# Fitting a nanobody to a UpxY antiterminator

How does a binder cover exposed aromatic rings while also satisfying the polar groups around them? That is the problem at this site on the UpxY family transcription antiterminator of Mucilaginibacter pallidiroseus, where aromatic strand residues lie beside charged helices and polar loops. None of these binders has been made or assayed, so every structure and outcome is computed.

Target: MKSPNDPNWMVLYTRSKWEKKVNRLLNDQNIVAYCPLVKTSKKWVDRQKVVEIPLFNSYIFVYARHLDLEKIVQTTGVVTYISYCGKPAIVRGQDIENIRAMVNKYHDLQAIPLQNLNIGDEAAILSGPWNNYQGAIQKINGKSVVMILKSMNYALTIRTDLQTLTPISKRN

Starting nanobody: DVQLQASGGGSVQAGGSLRLSCVASQNILSKSVLGWYRQVPGSQRERVALIDEYFTMYAGSVEGRFTISRDNAKNSIYLQMNNLKPEDSAVYYCRAISSGDYWGQGTQVTVSS

Structure prediction before any mutation:
């Protein structure tokens, strides 16, 4: 059983477009940090190029003790840590592994807050017994959902280039 | 207090393999995030690999070539290094992060062309 001083995965909020730099600065201090990067294609004048961009805008994960957060947020580019009910938001190690697996599996993966889905689709996701759903593709706002991170209120999606909206049909 | 003892370094030709070991003096590995780091003189220590109960992570420069593992019964952390390159030459340090933050003394890896 973990004590209050045991380290956990927590979330830092960074300045826009500083996610990779903050990740590097934290790791230079030997602070365990993870910035999930998604491979995506950029069109150049005469070819496609694969680049890596942060999956979550302005968020980076850090593995640390709560008491270390005040020092950690002094890192250049860190604005604050994310809190819930006055305490740092805790991310499970399994959620970190699930994110890592998904960014390695899919190109063009996006993280979309559940509240940015259509009202009916969000309600279906939140009301169901979904926990980190990894299953059949369900089309929402022209995107295919490949995972639900219910504890973080995010859906991980891939772009389908189709505008067809499909109700969520697989629940568990 | 916890002590980590690293071993298994040495000299090897490019393309070769080495296996690093790190033994903890106490039974803490099941409750820890464990890692291997490396340092070239004049540079900052860099993370090579991490492992805990649920996840593993690797530096991009070693992914597909290195494998971190642990044996909780032997209080040991391992790094299998395959297809070694001269740029992998460094002192390698094991690390355990729990309620405390513990580092091994390092073991030298030298890869010649």

Numbering runs sequentially along each chain, without an antibody scheme. Mutations always refer to the binder, and each mutant is built from and compared with the best design so far.

## 1. F55I+T56D

In CDR2, F55 rests on target W9 and E97, while the T56 backbone hydrogen-bonds to target R100. What does F55I+T56D do to affinity?

Prediction: It reduces it.

No reliable binding pose emerges. Losing the ring beside W9 could be costly, as could adding an acid near target E97, but the two effects cannot be separated.

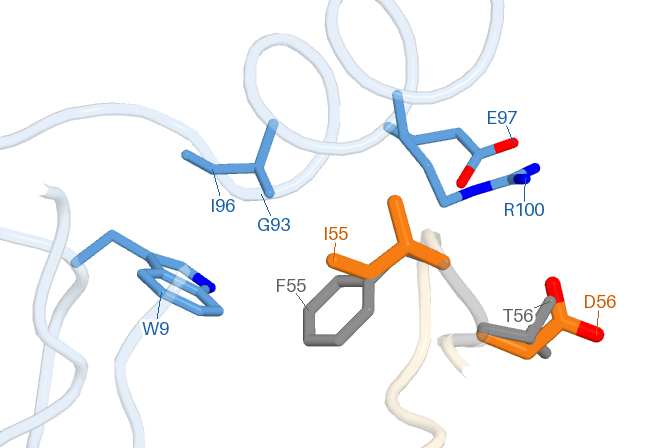
F55I+T56D overlaid on the earlier pose near target W9, E97 and R100, with old side chains gray, new ones orange and target residues blue. Throughout, dashed lines are the polar contacts of just the one model drawn; the text goes by what most predictions agree on, which may be fewer bonds.

## 2. F55Y+R95N+S99T

Again F55 starts against target W9 and E97. In CDR3, R95 lies against target N30 and hydrogen-bonds to its backbone, while S99 grazes target D6, P7 and R65. In what direction, if any, would these mutations move binding?

Prediction: Downward.

The complex cannot be modelled with confidence. Asparagine may be too short to replace arginine, though either other mutation could be responsible.

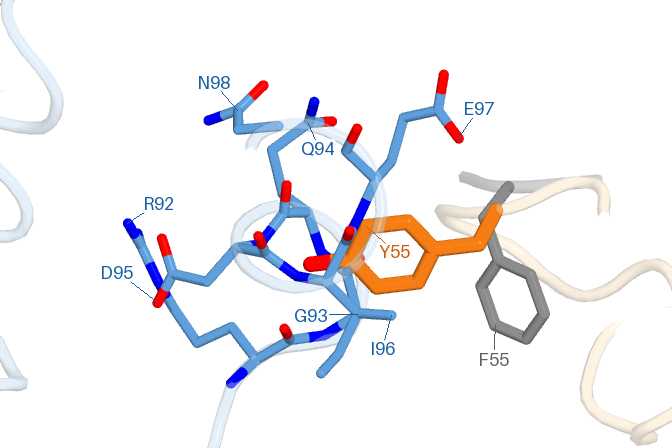
F55Y overlaid on the earlier pose near target G93, I96 and E97.

## 3. F55Y+M57L+S99A

Binder F55 and M57 share target W9, with M57 also touching target Y34. S99 skims the target's loops. Does this trio make a better or a worse binder?

Prediction: A worse binder.

Its placement is uncertain. Both mutants carrying F55Y fall back, which casts suspicion on the added hydroxyl without isolating it.

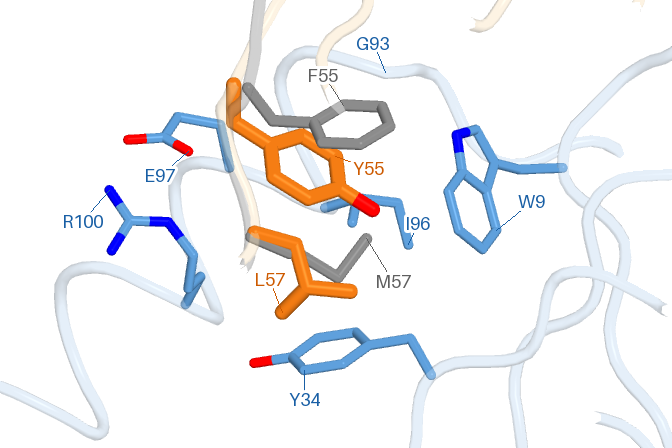
F55Y and M57L overlaid on the earlier pose near target W9, Y34 and E97.

## 4. S99T

Binder S99 makes only glancing contact with target D6, P7 and R65. What does one extra methyl group do to affinity?

Prediction: It lowers it.

No dependable pose is found, and such light contacts do not explain why. Perhaps threonine's branching alters the CDR3 loop. This mutation could also account for mutant 2.

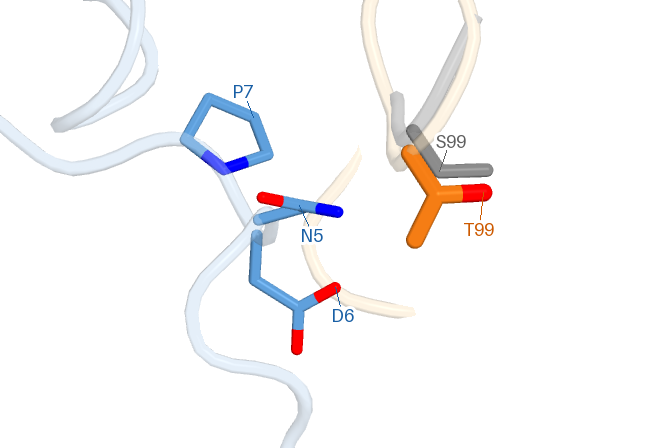
S99T beside target N5, D6 and P7.

## 5. Y54F+T56K+S99D

In CDR2, Y54 lies on target helix residues G93 and Q94, and the T56 backbone bonds to target R100. S99 brushes the target's loops. Which way would binding move?

Prediction: Down.

The model settles on no clear arrangement. Lysine near target R100 and aspartate near target D6 could each meet a like charge, but neither is tried alone.

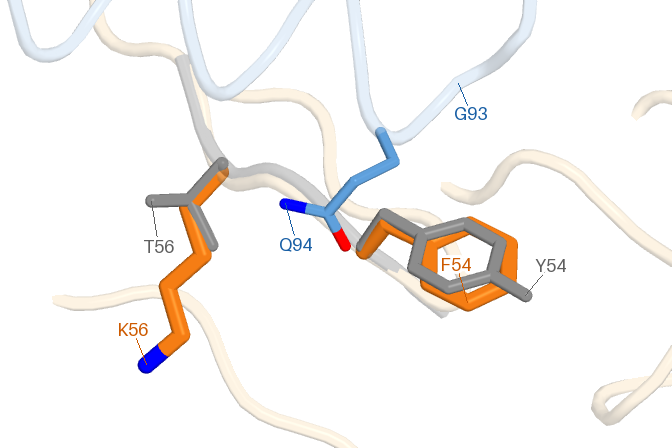
Y54F and T56K overlaid on the earlier pose near target G93 and Q94.

## 6. L34M+T56I

Binder L34, in CDR1, has no lasting target contact. T56 holds target R100 through its backbone. Would you expect a better or a worse binder from L34M+T56I?

Prediction: A better binder, now the best design so far.

Binder M34 still makes no steady contact, and I56 keeps the backbone bond, so the contacts leave the gain unexplained. Isoleucine may favor an extended backbone, or methionine may improve internal packing. Both are carried forward.

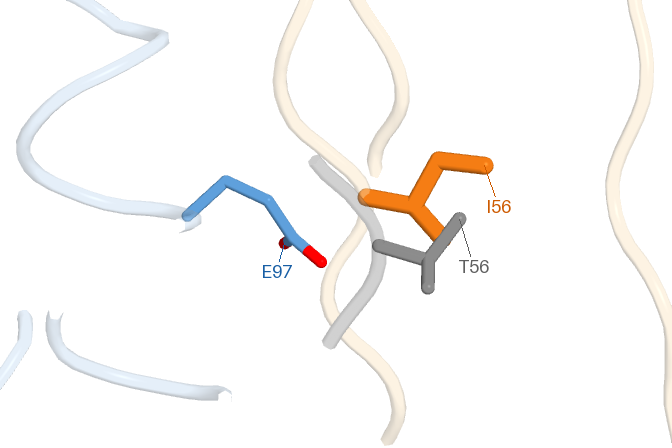
T56I beside target E97.

## 7. F55E

The ring of binder F55 leans on target W9 and E97. What happens to affinity when it becomes glutamate?

Prediction: It drops sharply.

No convincing pose remains. The likely cost is twofold: W9 loses a hydrophobic partner, and a negative charge arrives beside E97.

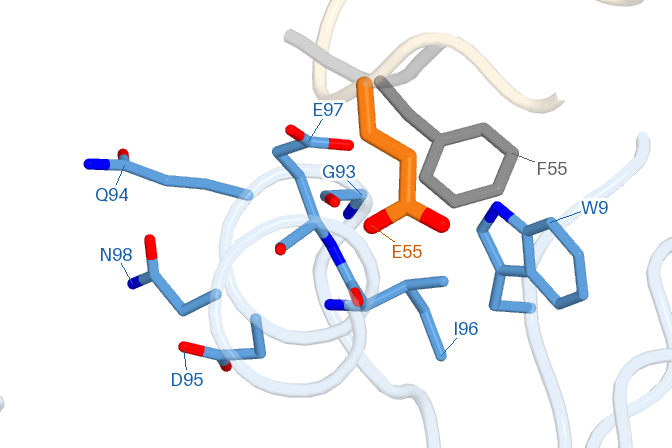
F55E overlaid on the earlier pose near target W9, I96 and E97.

## 8. V33W+L50M+S98I

Binder V33 in CDR1 touches target Y63, L50 in CDR2 touches target V32, and S98 in CDR3 grazes target N5, P7 and R65. Where would these three mutations take binding?

Prediction: Steeply downward.

The binder cannot be placed reliably. Tryptophan is much larger than valine and may crowd Y63, although the other mutations could contribute.

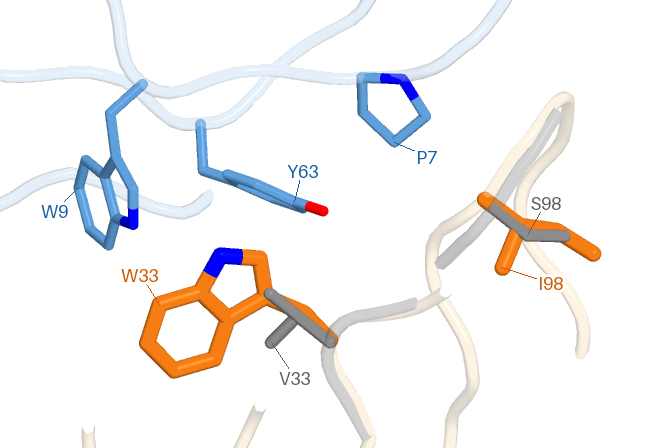
V33W and S98I overlaid on the earlier pose near target P7, W9 and Y63.

## 9. Y54L

Binder Y54 sits against target G93 and Q94. Does leucine here make a better or a worse binder?

Prediction: A much worse binder.

The pose becomes uncertain. Because G93 has no side chain, the binder approaches the helix backbone closely here, and leucine's forked shape may fit that surface poorly.

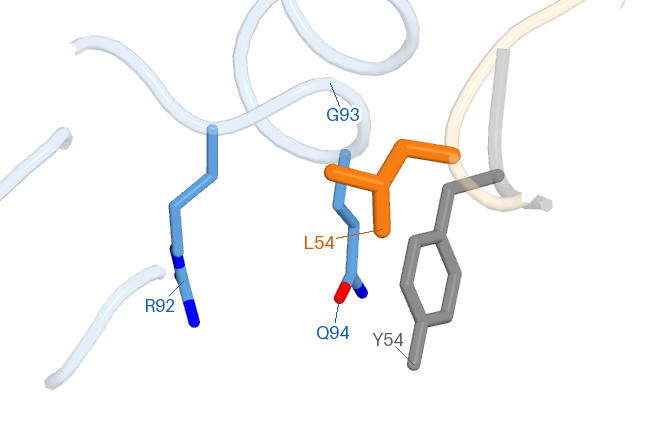
Y54L overlaid on the earlier pose near target R92, G93 and Q94.

## 10. M57L

Binder M57 nestles against target W9 and Y34. What does M57L, on its own, do to affinity?

Prediction: It raises it, giving a new best design so far.

L57 keeps both aromatic partners and adds target R100. In the framework, binder Q44 picks up target D28 and binder E63 hydrogen-bonds to target N104. Meanwhile, binder Y54 leaves target Q94, and binder S99 loses a backbone bond to target R65.

Leucine is less flexible than methionine and probably fills this space more neatly. It is carried forward, and its companions in mutant 3 now look the likelier cause of that setback.

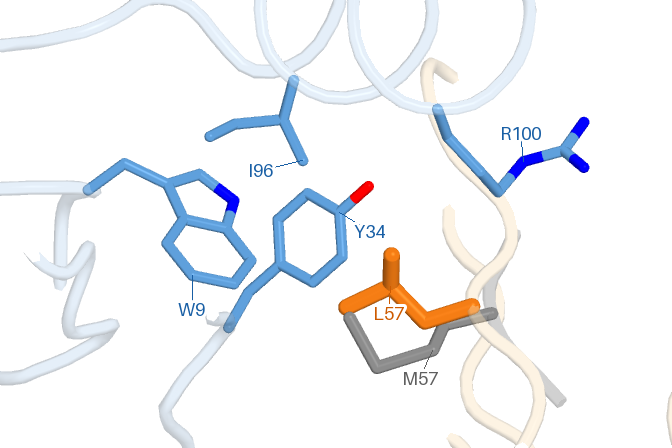
M57L among target W9, Y34, I96 and R100.

## 11. L57W+S98V

Binder L57 contacts target W9, Y34 and R100, while S98 just reaches target N5 and P7. In which direction would this pair shift binding?

Prediction: Far downward.

No trustworthy pose appears. Tryptophan may overfill a space that suits leucine, though valine in CDR3 could share the blame.

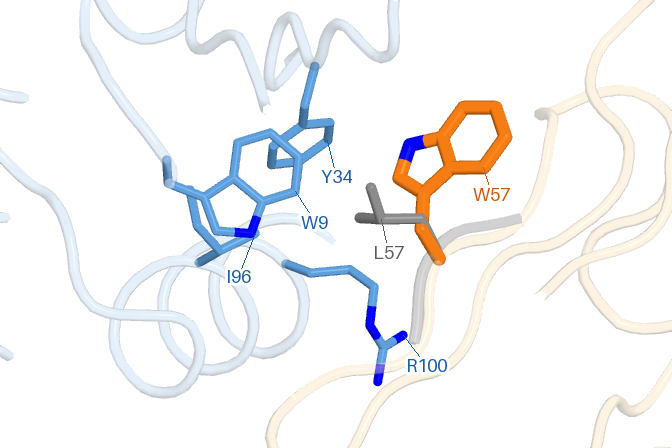
L57W overlaid on the earlier pose near target W9, Y34 and R100.

## 12. R95T

Binder R95 lies along target N30 and hydrogen-bonds to its backbone. Is the binder better or worse with threonine?

Prediction: Much worse.

The model loses confidence in the pose. Threonine can donate a hydrogen bond, but probably cannot span the distance that arginine does.

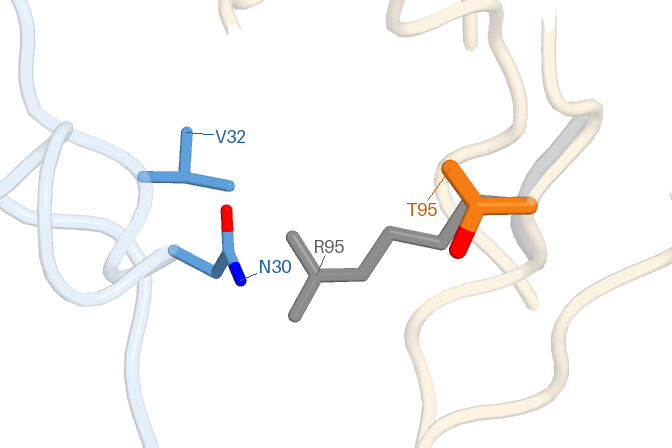
R95T overlaid on the earlier pose near target N30 and V32.

## 13. V33A+D52G+Y54G

Binder V33 touches target Y63, and Y54 touches target G93. D52, in CDR2, has no persistent target contact. What does shrinking all three do to affinity?

Prediction: It raises it, and all three enter the best design so far.

A33 still meets Y63, G52 has no steady partner, and G54 only skims target G93, Q94 and E97. Binder F55 trades target E97 for Y63, binder K31 gains target D6, and binder S99 recovers its backbone bond to target R65.

Less bulk and a more pliable CDR2 may let F55 settle against the aromatic patch. No single mutation can take the credit, but position 54 evidently needs no ring in this setting.

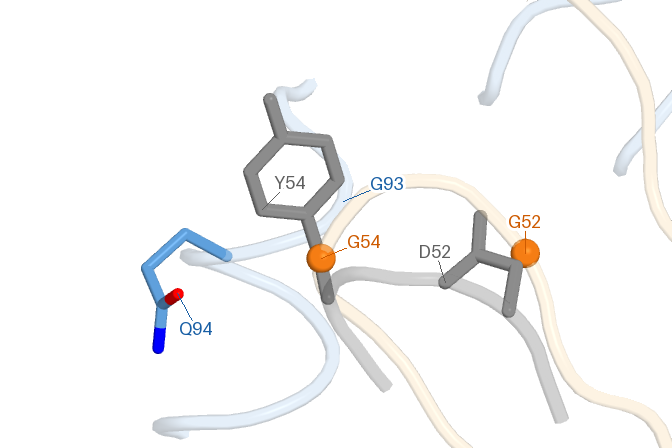
Y54G and D52G near target G93 and Q94.

## 14. F55V+L57A+Y58F

Binder F55 now contacts target W9, Y63 and G93, and L57 contacts target W9 and Y34. Y58, also in CDR2, grazes target R100. Which way would these mutations push binding?

Prediction: Strongly downward.

V55 touches target W9, V32 and Y63, but A57 and F58 have no steady partners. Binder E53 gains target Y63 and a backbone bond to target W9. However, binder Q44 leaves target D28, binder R47 loses its bond to the target A33 backbone, and binder I56 loses its backbone bond to target E97.

The smaller side chains probably leave the aromatic patch underfilled and let the binder shift.

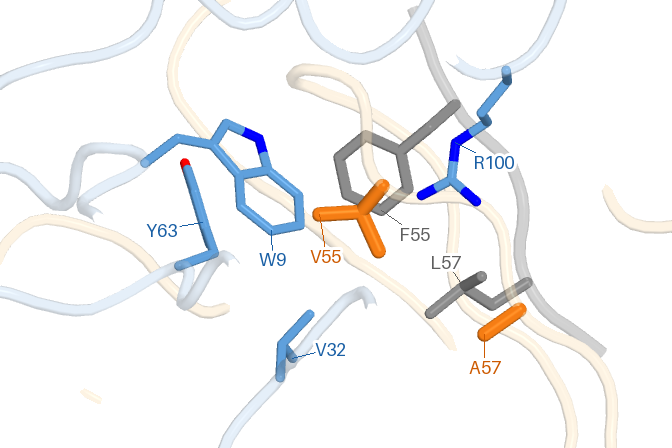
F55V and L57A near target W9, V32, Y63 and R100, with the old binder laid onto the new pose.

## 15. A33I

Binder A33 rests on target Y63. Does a larger hydrophobic side chain give a better or a worse binder?

Prediction: A far worse binder.

I33 still touches Y63, but binder F55 swaps Y63 for target E97, and binder K31 loses target D6. This reverses much of the rearrangement in mutant 13, suggesting that bulk at position 33 keeps F55 away from Y63.

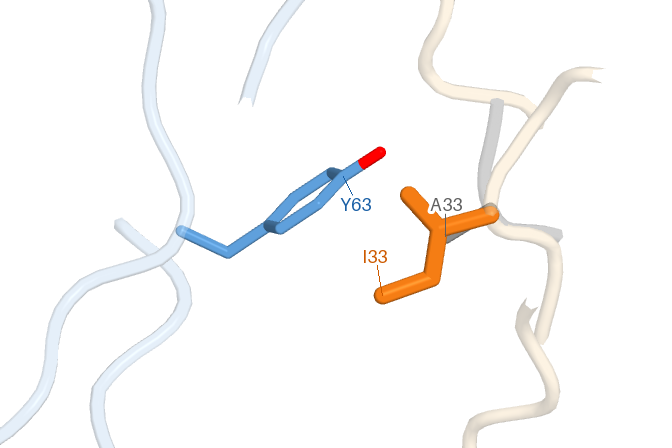
A33I beside target Y63.

## 16. L50Q+G54R+I97F

Binder L50 contacts target V32, G54 skims the target helix around G93, and I97 in CDR3 contacts target Y63. What do these mutations do to affinity?

Prediction: They reduce it greatly.

No pose is well supported. Glutamine puts a polar group on a hydrophobic contact, while arginine and phenylalanine add bulk where room may be scarce. Any of them could be responsible.

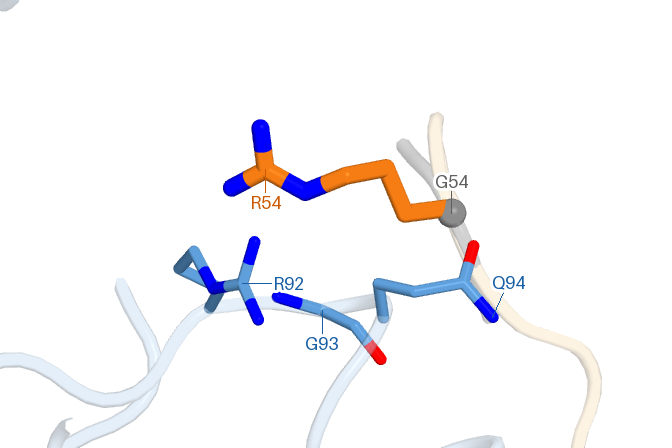
G54R overlaid on the earlier pose near target R92, G93 and Q94.

## What this target wants

The overall best is mutant 13, carrying V33A+L34M+D52G+Y54G+T56I+M57L. It is predicted to bind far better than the starting nanobody, with a confidently modelled interface.

Final nanobody: DVQLQASGGGSVQAGGSLRLSCVASQNILSKSAMGWYRQVPGSQRERVALIGEGFILYAGSVEGRFTISRDNAKNSIYLQMNNLKPEDSAVYYCRAISSGDYWGQGTQVTVSS

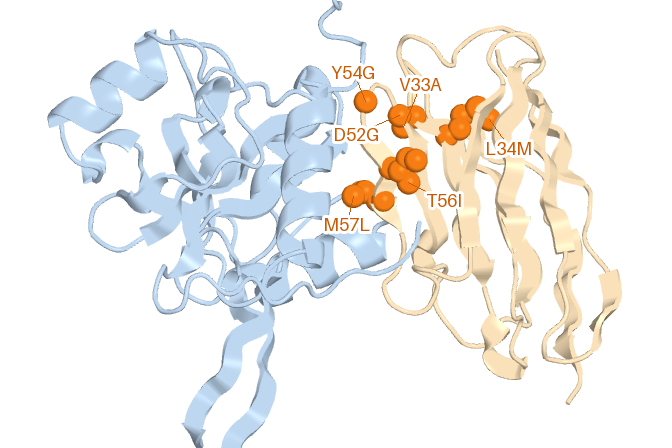
The whole final complex, with the target pale blue, the binder pale orange and side chains that differ from the start as orange spheres.

The predictions favor a closely fitted hydrophobic center: phenylalanine at binder 55 against target W9 and Y63, leucine at 57 against target W9 and Y34, and a small alanine at 33. Binder L50 and I97 complete the patch on target V32 and Y63. Glycines at 52 and 54, and the M34 and I56 pair, are supported only in combination.

Around that center, the models favor polar groups with enough reach. Binder R95 bonds to the backbone of target N30, and binder R47 to target N27 and A33. Binder E53 and E63 form salt bridges with target K2 and R100, respectively, although R47, E53 and E63 are never varied. The backbones of binder I56 and S99 add bonds to target E97, R100 and R65.

The clearest things to avoid, by prediction, are an acid at binder 55, bulk at 33, leucine at 54, and threonine at 95 or 99.